A nanobody against a coral death domain protein

The target was a death domain-containing protein from Stylophora pistillata, possibly just one domain of it: MKDSLAYRGDDQEHANFYANQQPVTSGSGKPQFKQGTPSDDELEHLASNLGDAWKTLGRRLRIKDPKLEEIRQSNEVLSEKGYQMLRHWKGVKGSDATYQILGQALQHVLVNLRELAEEFCYEQQ

The starting binder was a nanobody (VHH): QVQLVESGGGLVQAGGTLKLSCAASGSISGINFVAWYRQAPGKQRELVASILNNRLIAYADSVKGRFTISKDNAENTLYLRMNSLKPEDTAVYYCKAAYYGRSGDIEYWGQGTQVTVSS

Modelled complex:
């Protein structure tokens, strides 16, 4: 019924969350996130689809700007920048580098890669 | 159990074409990720092309526009058509089938097929 976590203002700079709540569960097939952490092979696949959004995604994954710039400068190929960013995230977060966190970051308004989130991070229906 | 058998490798001159096949046997009902990888001498294995959920395709930047991944679901066979081959494409090519999901990861690998591109 109530979604008290949505009212803590954790992301106030992007949206007003006060009106959002989870309705009663009606048996709809709300997608479930995959459990655990993405494999390196999955992250490599994802990186080849990120394009220029790799840095913006990195920020949503809480990677600091100096590290993102290091990755940009150290890698010439665009998909490799994305892959090294994702590998860094996974290395730092360990078991907390979950499909849920990745999927939420991909869906963030500043990243806006909902189709990738749906493909990579949710159980398929 | 899934078993993967690659074929179609060989020796080809630069600029040539090859089509690799990977036949899958056994139960594939849970598989949601199929891919081609390659490993050149002295290098780490790298992704060449992959299909997630039978619809989302990825290619390594070095092969975009030259290679095409495809899958025949009726034959349970994964293909890699390789056009405009370069000496840098010389490697052992491996087929992979995997499930990535809430039950954990399951991965199957083929034994590989050699592709050699002469200049």
């Amino acid at each position: 019924m109530k979604d008290s976590l949505a009212y803590r203002g954790d992301d106030q700079e992007h949206a007003n969350f006060y009106a959002n709540q989870q309705p009663v569960t009606s048996g709809s097939g709300k997608p479930q996130f995959k459990q655990g952490t993405p494999s390196d092979d999955e992250l490599e696949h994802l990186a080849s689809n990120l394009g220029d959004a790799w840095k913006t995604l990195g920020r949503r994954l809480r990677i600091k700007d100096p590290k993102l710039e290091e990755i940009r400068q150290s890698n010439e190929v665009l998909s490799e920048k994305g892959y090294q960013m994702l590998r860094h995230w996974k290395g730092v977060k360990g078991s907390d580098a979950t499909y849920q966190i990745l999927g939420q970051a991909l869906q963030h308004v500043l990243v806006n890669l909902r189709e990738l989130a749906e493909e990579f991070c949710y159980e398929q229906q | 159990q899934v078993q993967l058998v690659e074929s179609g490798g060989g020796l080809v001159q630069a600029g040539g074409t090859l089509k690799l096949s990977c036949a899958a046997s056994g139960s594939i009902s849970g598989i949601n990720f199929v891919a081609w990888y390659r490993q050149a001498p002295g290098k780490q294995r790298e992704l060449v092309a992959s299909i997630l959920n039978n619809r989302l395709i990825a290619y390594a930047d070095s092969v975009k526009g030259r290679f095409t991944i495809s899958k025949d679901n009726a034959e349970n066979t994964l293909y890699l058509r390789m056009n405009s081959l370069k000496p840098e494409d010389t490697a052992v090519y491996y087929c992979k089938a995997a499930y990535y999901g809430r039950s954990g990861d399951i991965e199957y690998w083929g034994q590989g097929t050699q592709v050699t591109v002469s200049s």

The site was a largely acidic helical surface, with Asp41, Glu42, Glu44 and His45 on one stretch and Leu116, Glu119 and Phe120 on another. It was bordered by target loops carrying Lys34, Gln35, Val77, Glu123 and Gln124. The nanobody set CDR2 against His45 and Glu119, reached toward Asp41, Glu42 and the Gln35 loop with CDR3, and added contacts from CDR1 and the framework. Numbering is sequential along each chain, not by an antibody scheme. All structures and binding effects here came from computational prediction, and none from a laboratory test.

The first candidate changed leucine 56 to asparagine in CDR2, which presumably made the binder far inferior to the running best, then the starting design. Leu56 had packed against the target's Leu116 and Glu119 while its backbone hydrogen-bonded to His45. The variant could not be docked with confidence, so there were no new contacts to inspect. Giving up nonpolar packing may have been costly in this particular background, and the leucine stayed.

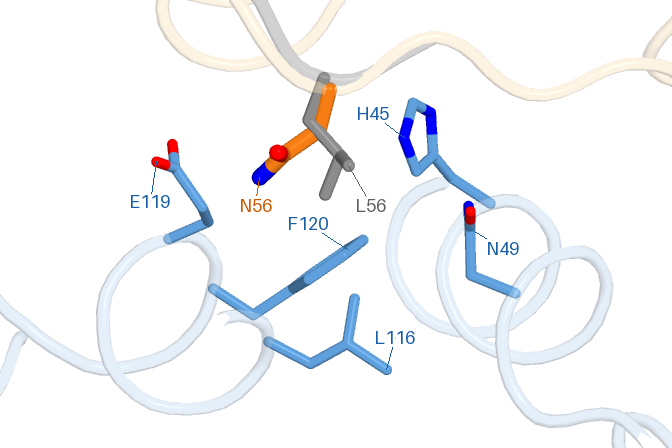
Leucine 56 to asparagine, laid onto the earlier pose near His45, Asn49, Leu116, Glu119 and Phe120, with the old side chain gray, the new one orange and target residues blue. Dashes in these pictures mark polar contacts in a single prediction; the discussion ignores those that don't recur across predictions.

For asparagine 53 to tyrosine, also in CDR2, the predicted call was much weaker binding than the running best. Asn53 had hydrogen-bonded to both the backbone and side chain of the target's Glu119 and rested against Gln124. No reliable complex emerged with tyrosine. A small amide can donate and accept hydrogen bonds at short reach, and a bulky ring probably could not reproduce that geometry.

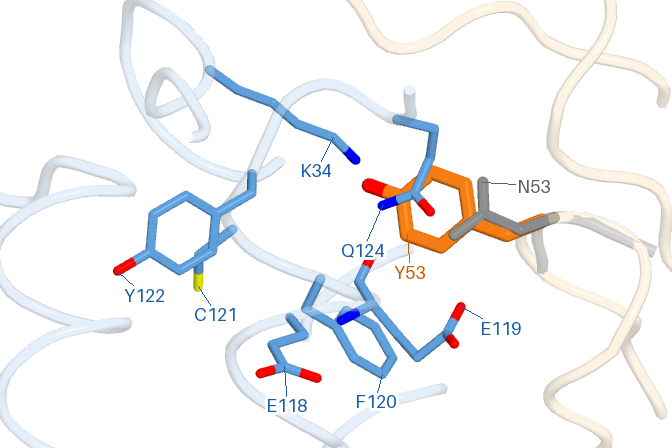
Asparagine 53 to tyrosine, overlaid on the earlier pose beside the target's Glu119, Phe120 and Gln124.

With tyrosine 59 changed to threonine, computed affinity declined relative to the running best. This CDR2 residue had only grazed the target's Ser48, yet the variant had no dependable binding mode. So faint a contact did not explain the loss.

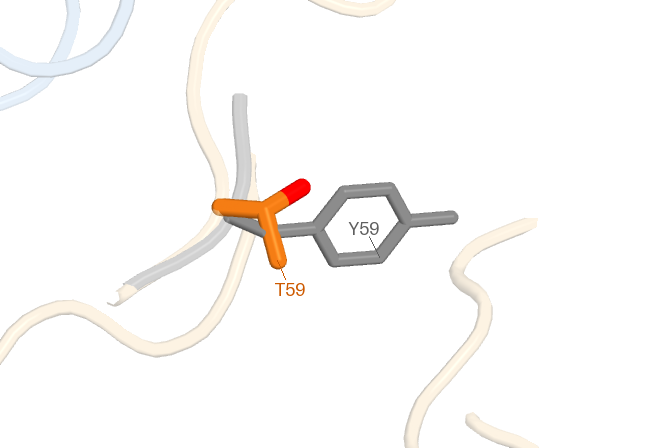
Tyrosine 59 to threonine on the earlier pose, with no target residue near enough to draw.

The takeaway for glycine 101 to histidine, in CDR3, was that predicted binding deteriorated sharply. Gly101 had lain at the very edge of contact with the target's Lys34, Gln35 and Glu123, and the histidine version found no convincing placement. Glycine takes little room and allows backbone angles that other residues disfavor, and the loop may have needed either property.

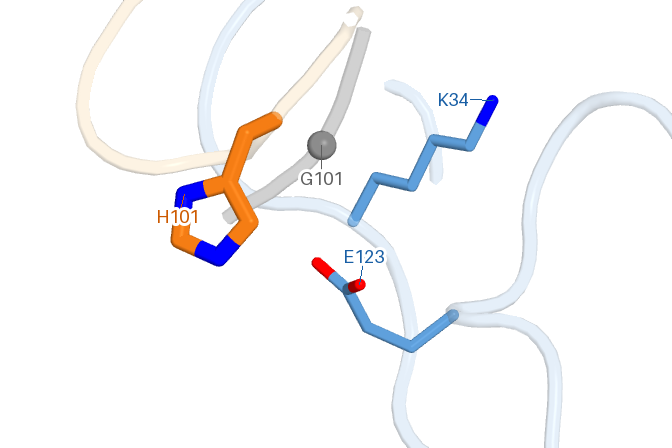
Glycine 101 to histidine, overlaid on the earlier pose with the target's Lys34 and Glu123.

Changing tyrosine 59 to lysine presumably left the binder inferior to the running best. Again the position's only contact had been a brush with the target's Ser48, and again the variant's placement was uncertain. Since neither a short polar residue nor a long cationic one could stand in, the ring may have been supporting the nanobody's own structure.

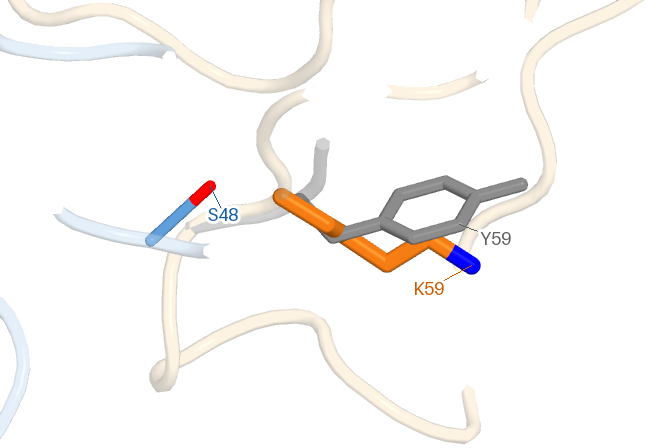
Lysine in place of tyrosine 59, set on the earlier pose near the target's Ser48.

For valine 34 to methionine, in CDR1, the predicted call was improved binding, and this candidate became the running best. Neither side chain made a persistent contact with the target, so the interface offered no explanation. This position usually points into the nanobody core, where methionine might have packed better and steadied the neighboring Phe33.

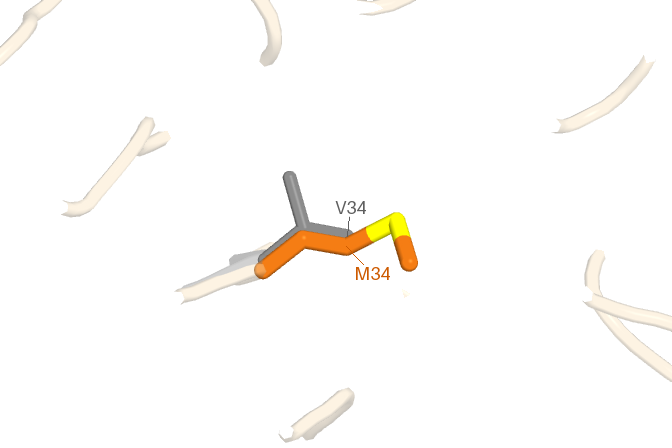
Valine 34 to methionine, with no target residue close enough to appear.

In silico, the affinity of the tyrosine 100 to aspartate variant was on par with the running best. This CDR3 tyrosine had packed against the target's Ser39 and Glu42, whereas aspartate lay against Lys34 in a shifted pose. The backbone of the binder's Gly101 gained hydrogen bonds to Ser39, and its Arg102 gained one to the backbone of Gln35. These may have offset the lost ring packing. The edit was not carried forward.

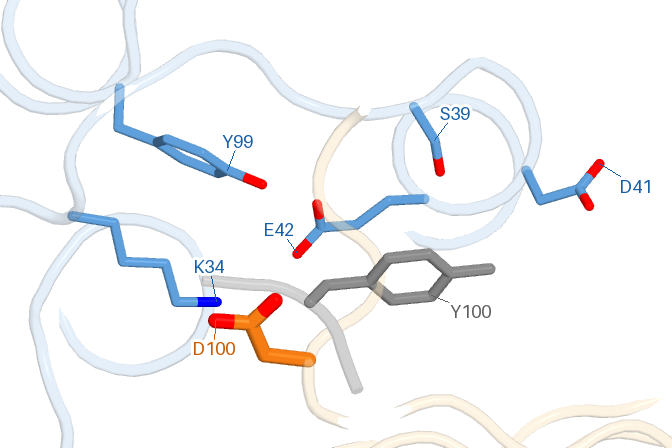
Tyrosine 100 to aspartate among the target's Lys34, Ser39, Asp41, Glu42 and Tyr99.

For arginine 55 to tyrosine, in CDR2, the upshot was that predicted binding deteriorated. Arg55 had formed a salt bridge with the target's Glu119 and a hydrogen bond to Gln124. Tyrosine still packed against Glu119 and hydrogen-bonded to it, and the binder's Phe33 and Tyr100 picked up contact with Asp41. Evidently these did not make up for the missing charge pair and the link to Gln124.

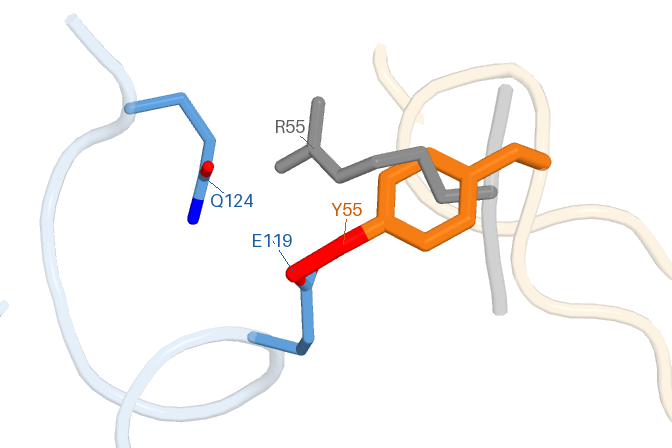
Arginine 55 to tyrosine beside the target's Glu119 and Gln124.

Turning phenylalanine 33 to proline, in CDR1, presumably made the binder much poorer than the running best. The ring had packed against the target's His45, in the middle of the site, and the variant gave no trustworthy complex. Proline both removes the aromatic surface and constrains the backbone, and this candidate could not separate the two effects.

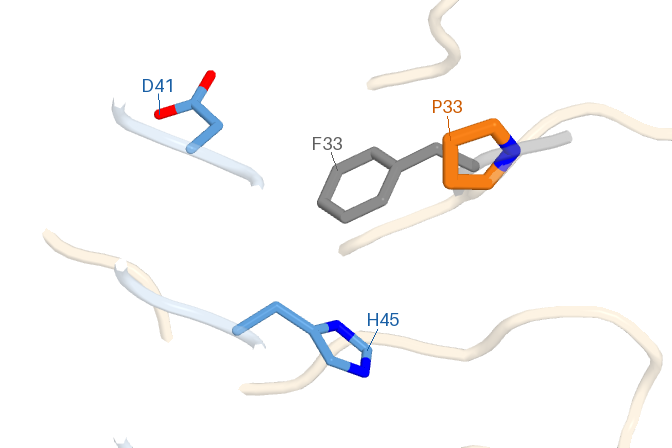
Phenylalanine 33 to proline, laid onto the earlier pose near the target's Asp41 and His45.

For arginine 102 to serine, in CDR3, the call was greatly improved predicted binding, making this the running best, with Met34 retained. In the preceding design, arginine had only skimmed the target's Gln35 and Glu123. With serine the pose shifted, and the residue packed against Gln35 while hydrogen-bonding to its backbone and to Glu123. A positive charge might look ideal near a glutamate, but the short hydroxyl apparently let the loop settle closer than the long, flexible arginine had.

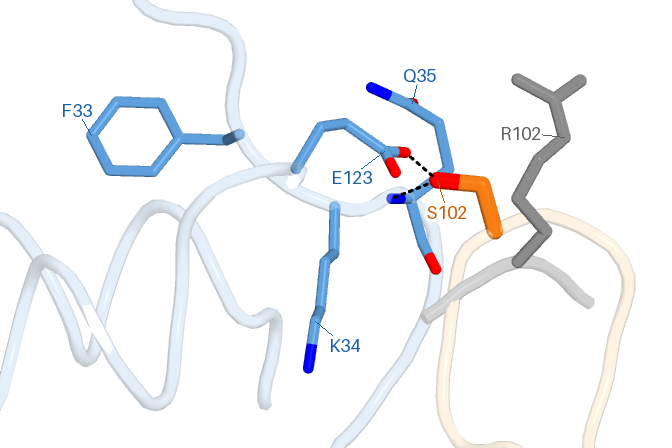
Arginine 102 to serine, with the old binder laid onto the new pose near the target's Phe33, Lys34, Gln35 and Glu123.

The computed affinity of the tyrosine 100 to phenylalanine variant fell below that of the running best. By now Tyr100 was hydrogen-bonding to the target's Asp41, as well as packing against Ser39 and Glu42 and reaching Lys34 through its backbone. Phenylalanine kept the packing and the backbone bond but could only rest against Asp41. Together with the earlier tolerance of aspartate, this suggested that a polar group mattered more here than the ring alone.

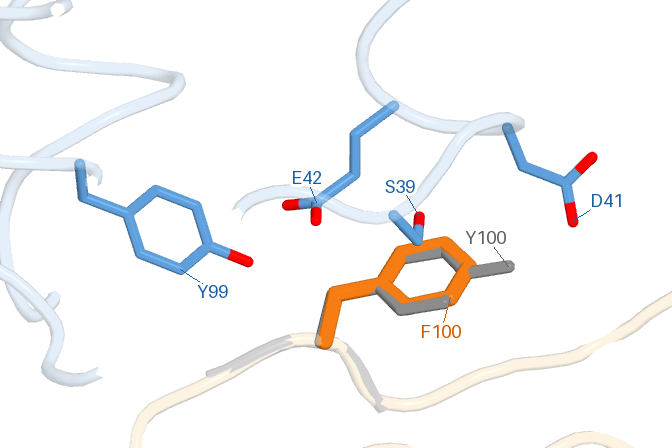
Tyrosine 100 to phenylalanine next to the target's Ser39, Asp41, Glu42 and Tyr99.

The takeaway for aspartate 105 to tyrosine, in CDR3, was a steep fall in predicted binding. Asp105 had sat close to the like charge of the target's Glu42. Tyrosine removed that pairing, packed against Ser39 and Asp41 and hydrogen-bonded to the latter, but the pose moved. The binder's Phe33 left His45 for Asp41 as Leu52 came against His45, while Asn53 lost its hydrogen bond to Glu119 and Arg55 its packing there. The local gain seemed to have come at the expense of more valuable contacts.

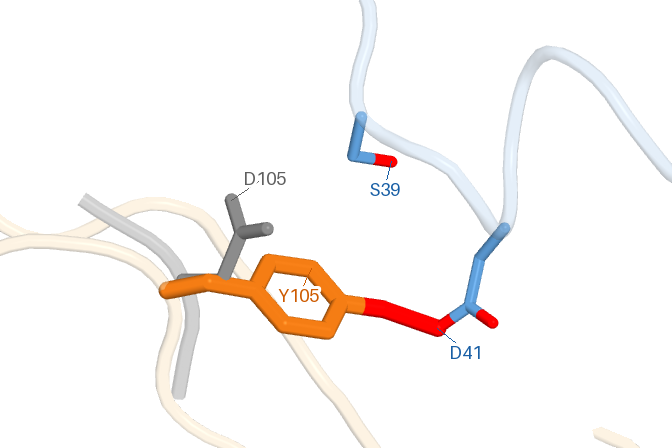
Aspartate 105 to tyrosine, with the old binder superimposed on the new pose near the target's Ser39 and Asp41.

Changing arginine 55 to leucine presumably made the binder far inferior to the running best. Arginine had lain along the target's Glu119 and formed a salt bridge with it, while leucine hardly reached it. Both replacements at this position had removed the positive charge, and the one that could not even hydrogen-bond fell further behind its running best, as expected opposite a carboxylate.

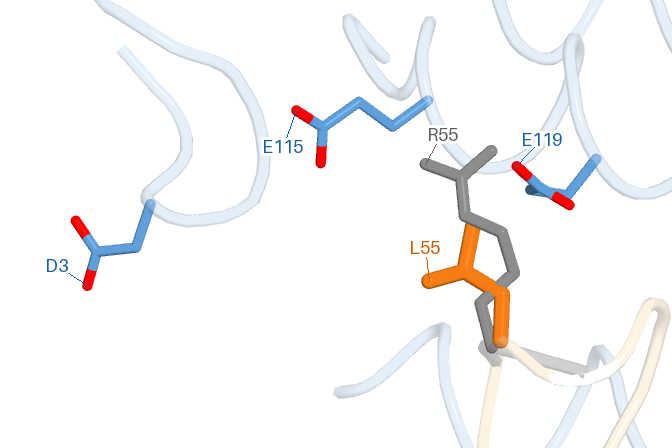
Arginine 55 to leucine with the target's Asp3, Glu115 and Glu119.

For leucine 56 to asparagine, now alongside Met34 and Ser102, the predicted call was improved binding, and the edit was carried forward. Leucine had packed against the target's His45, Leu116, Glu119 and Phe120. Asparagine kept the backbone bond to His45 and the contact with Glu119, and added hydrogen bonds to His45 and Asn49. The binder's Asp105 also no longer sat close to Glu42. The same edit had been strongly disfavored in the starting design, so the intervening edits had perhaps positioned the amide to reach its partners.

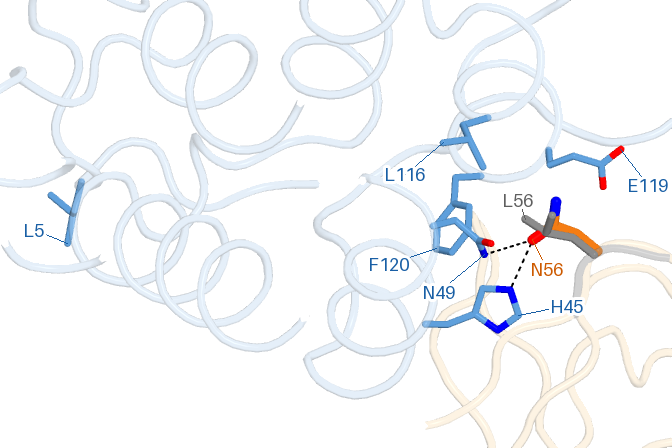
Leucine 56 to asparagine amid the target's His45, Asn49, Leu116, Glu119 and Phe120.

With lysine 96 changed to alanine, at the base of CDR3, computed affinity dropped far below the running best. Lys96 had formed a salt bridge with the target's Asp41, and without it no confident arrangement was found. The lysine probably also tempered the repulsion between Asp41 and the binder's nearby Glu107.

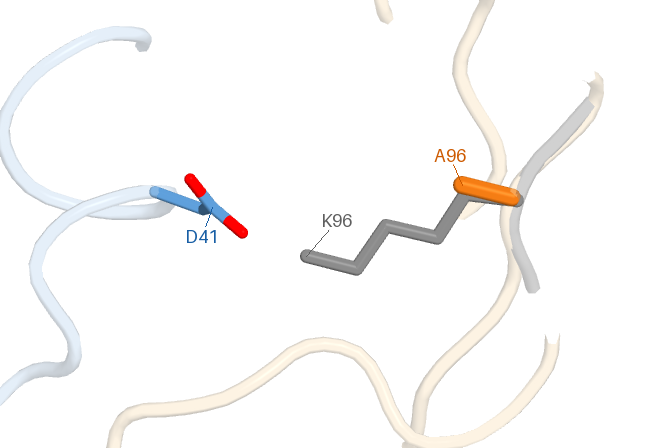
Lysine 96 to alanine, overlaid on the earlier pose opposite the target's Asp41.

The best design overall combined valine 34 to methionine, arginine 102 to serine and leucine 56 to asparagine. It had a confidently modelled interface and was predicted to bind far better than the start.

Its sequence was: QVQLVESGGGLVQAGGTLKLSCAASGSISGINFMAWYRQAPGKQRELVASILNNRNIAYADSVKGRFTISKDNAENTLYLRMNSLKPEDTAVYYCKAAYYGSSGDIEYWGQGTQVTVSS

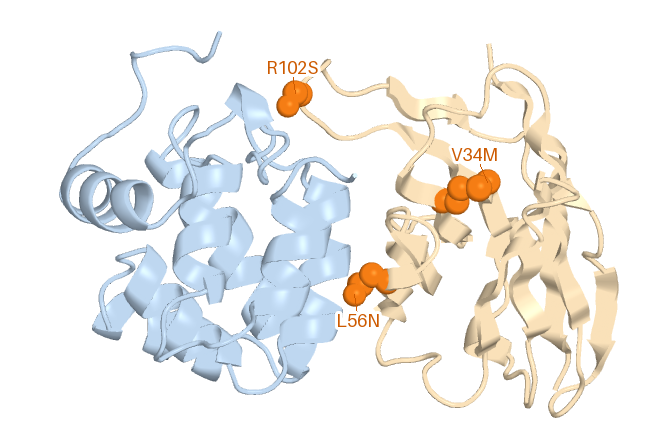
The whole final complex, with the target pale blue, the binder pale orange and side chains that differ from the start as orange spheres.

The predictions favored a binder that met this target's acidic residues with well-placed positive charges, Lys96 for Asp41 and Arg55 for Glu119, with the compact amide of Asn53 also holding Glu119. At the target's His45 they favored the ring of Phe33 and, once Met34 and Ser102 were present, an asparagine at 56 that also reached Asn49. In CDR3 they preferred a polar group at 100, glycine at 101 and a small hydroxyl at 102 to engage Gln35 and Glu123. Met34 and Tyr59 were favored despite little or no target contact. The things to avoid were removing either salt bridge, proline at 33, and bulky rings at 53, 101 or 105, even where a ring relieved a like-charge pairing.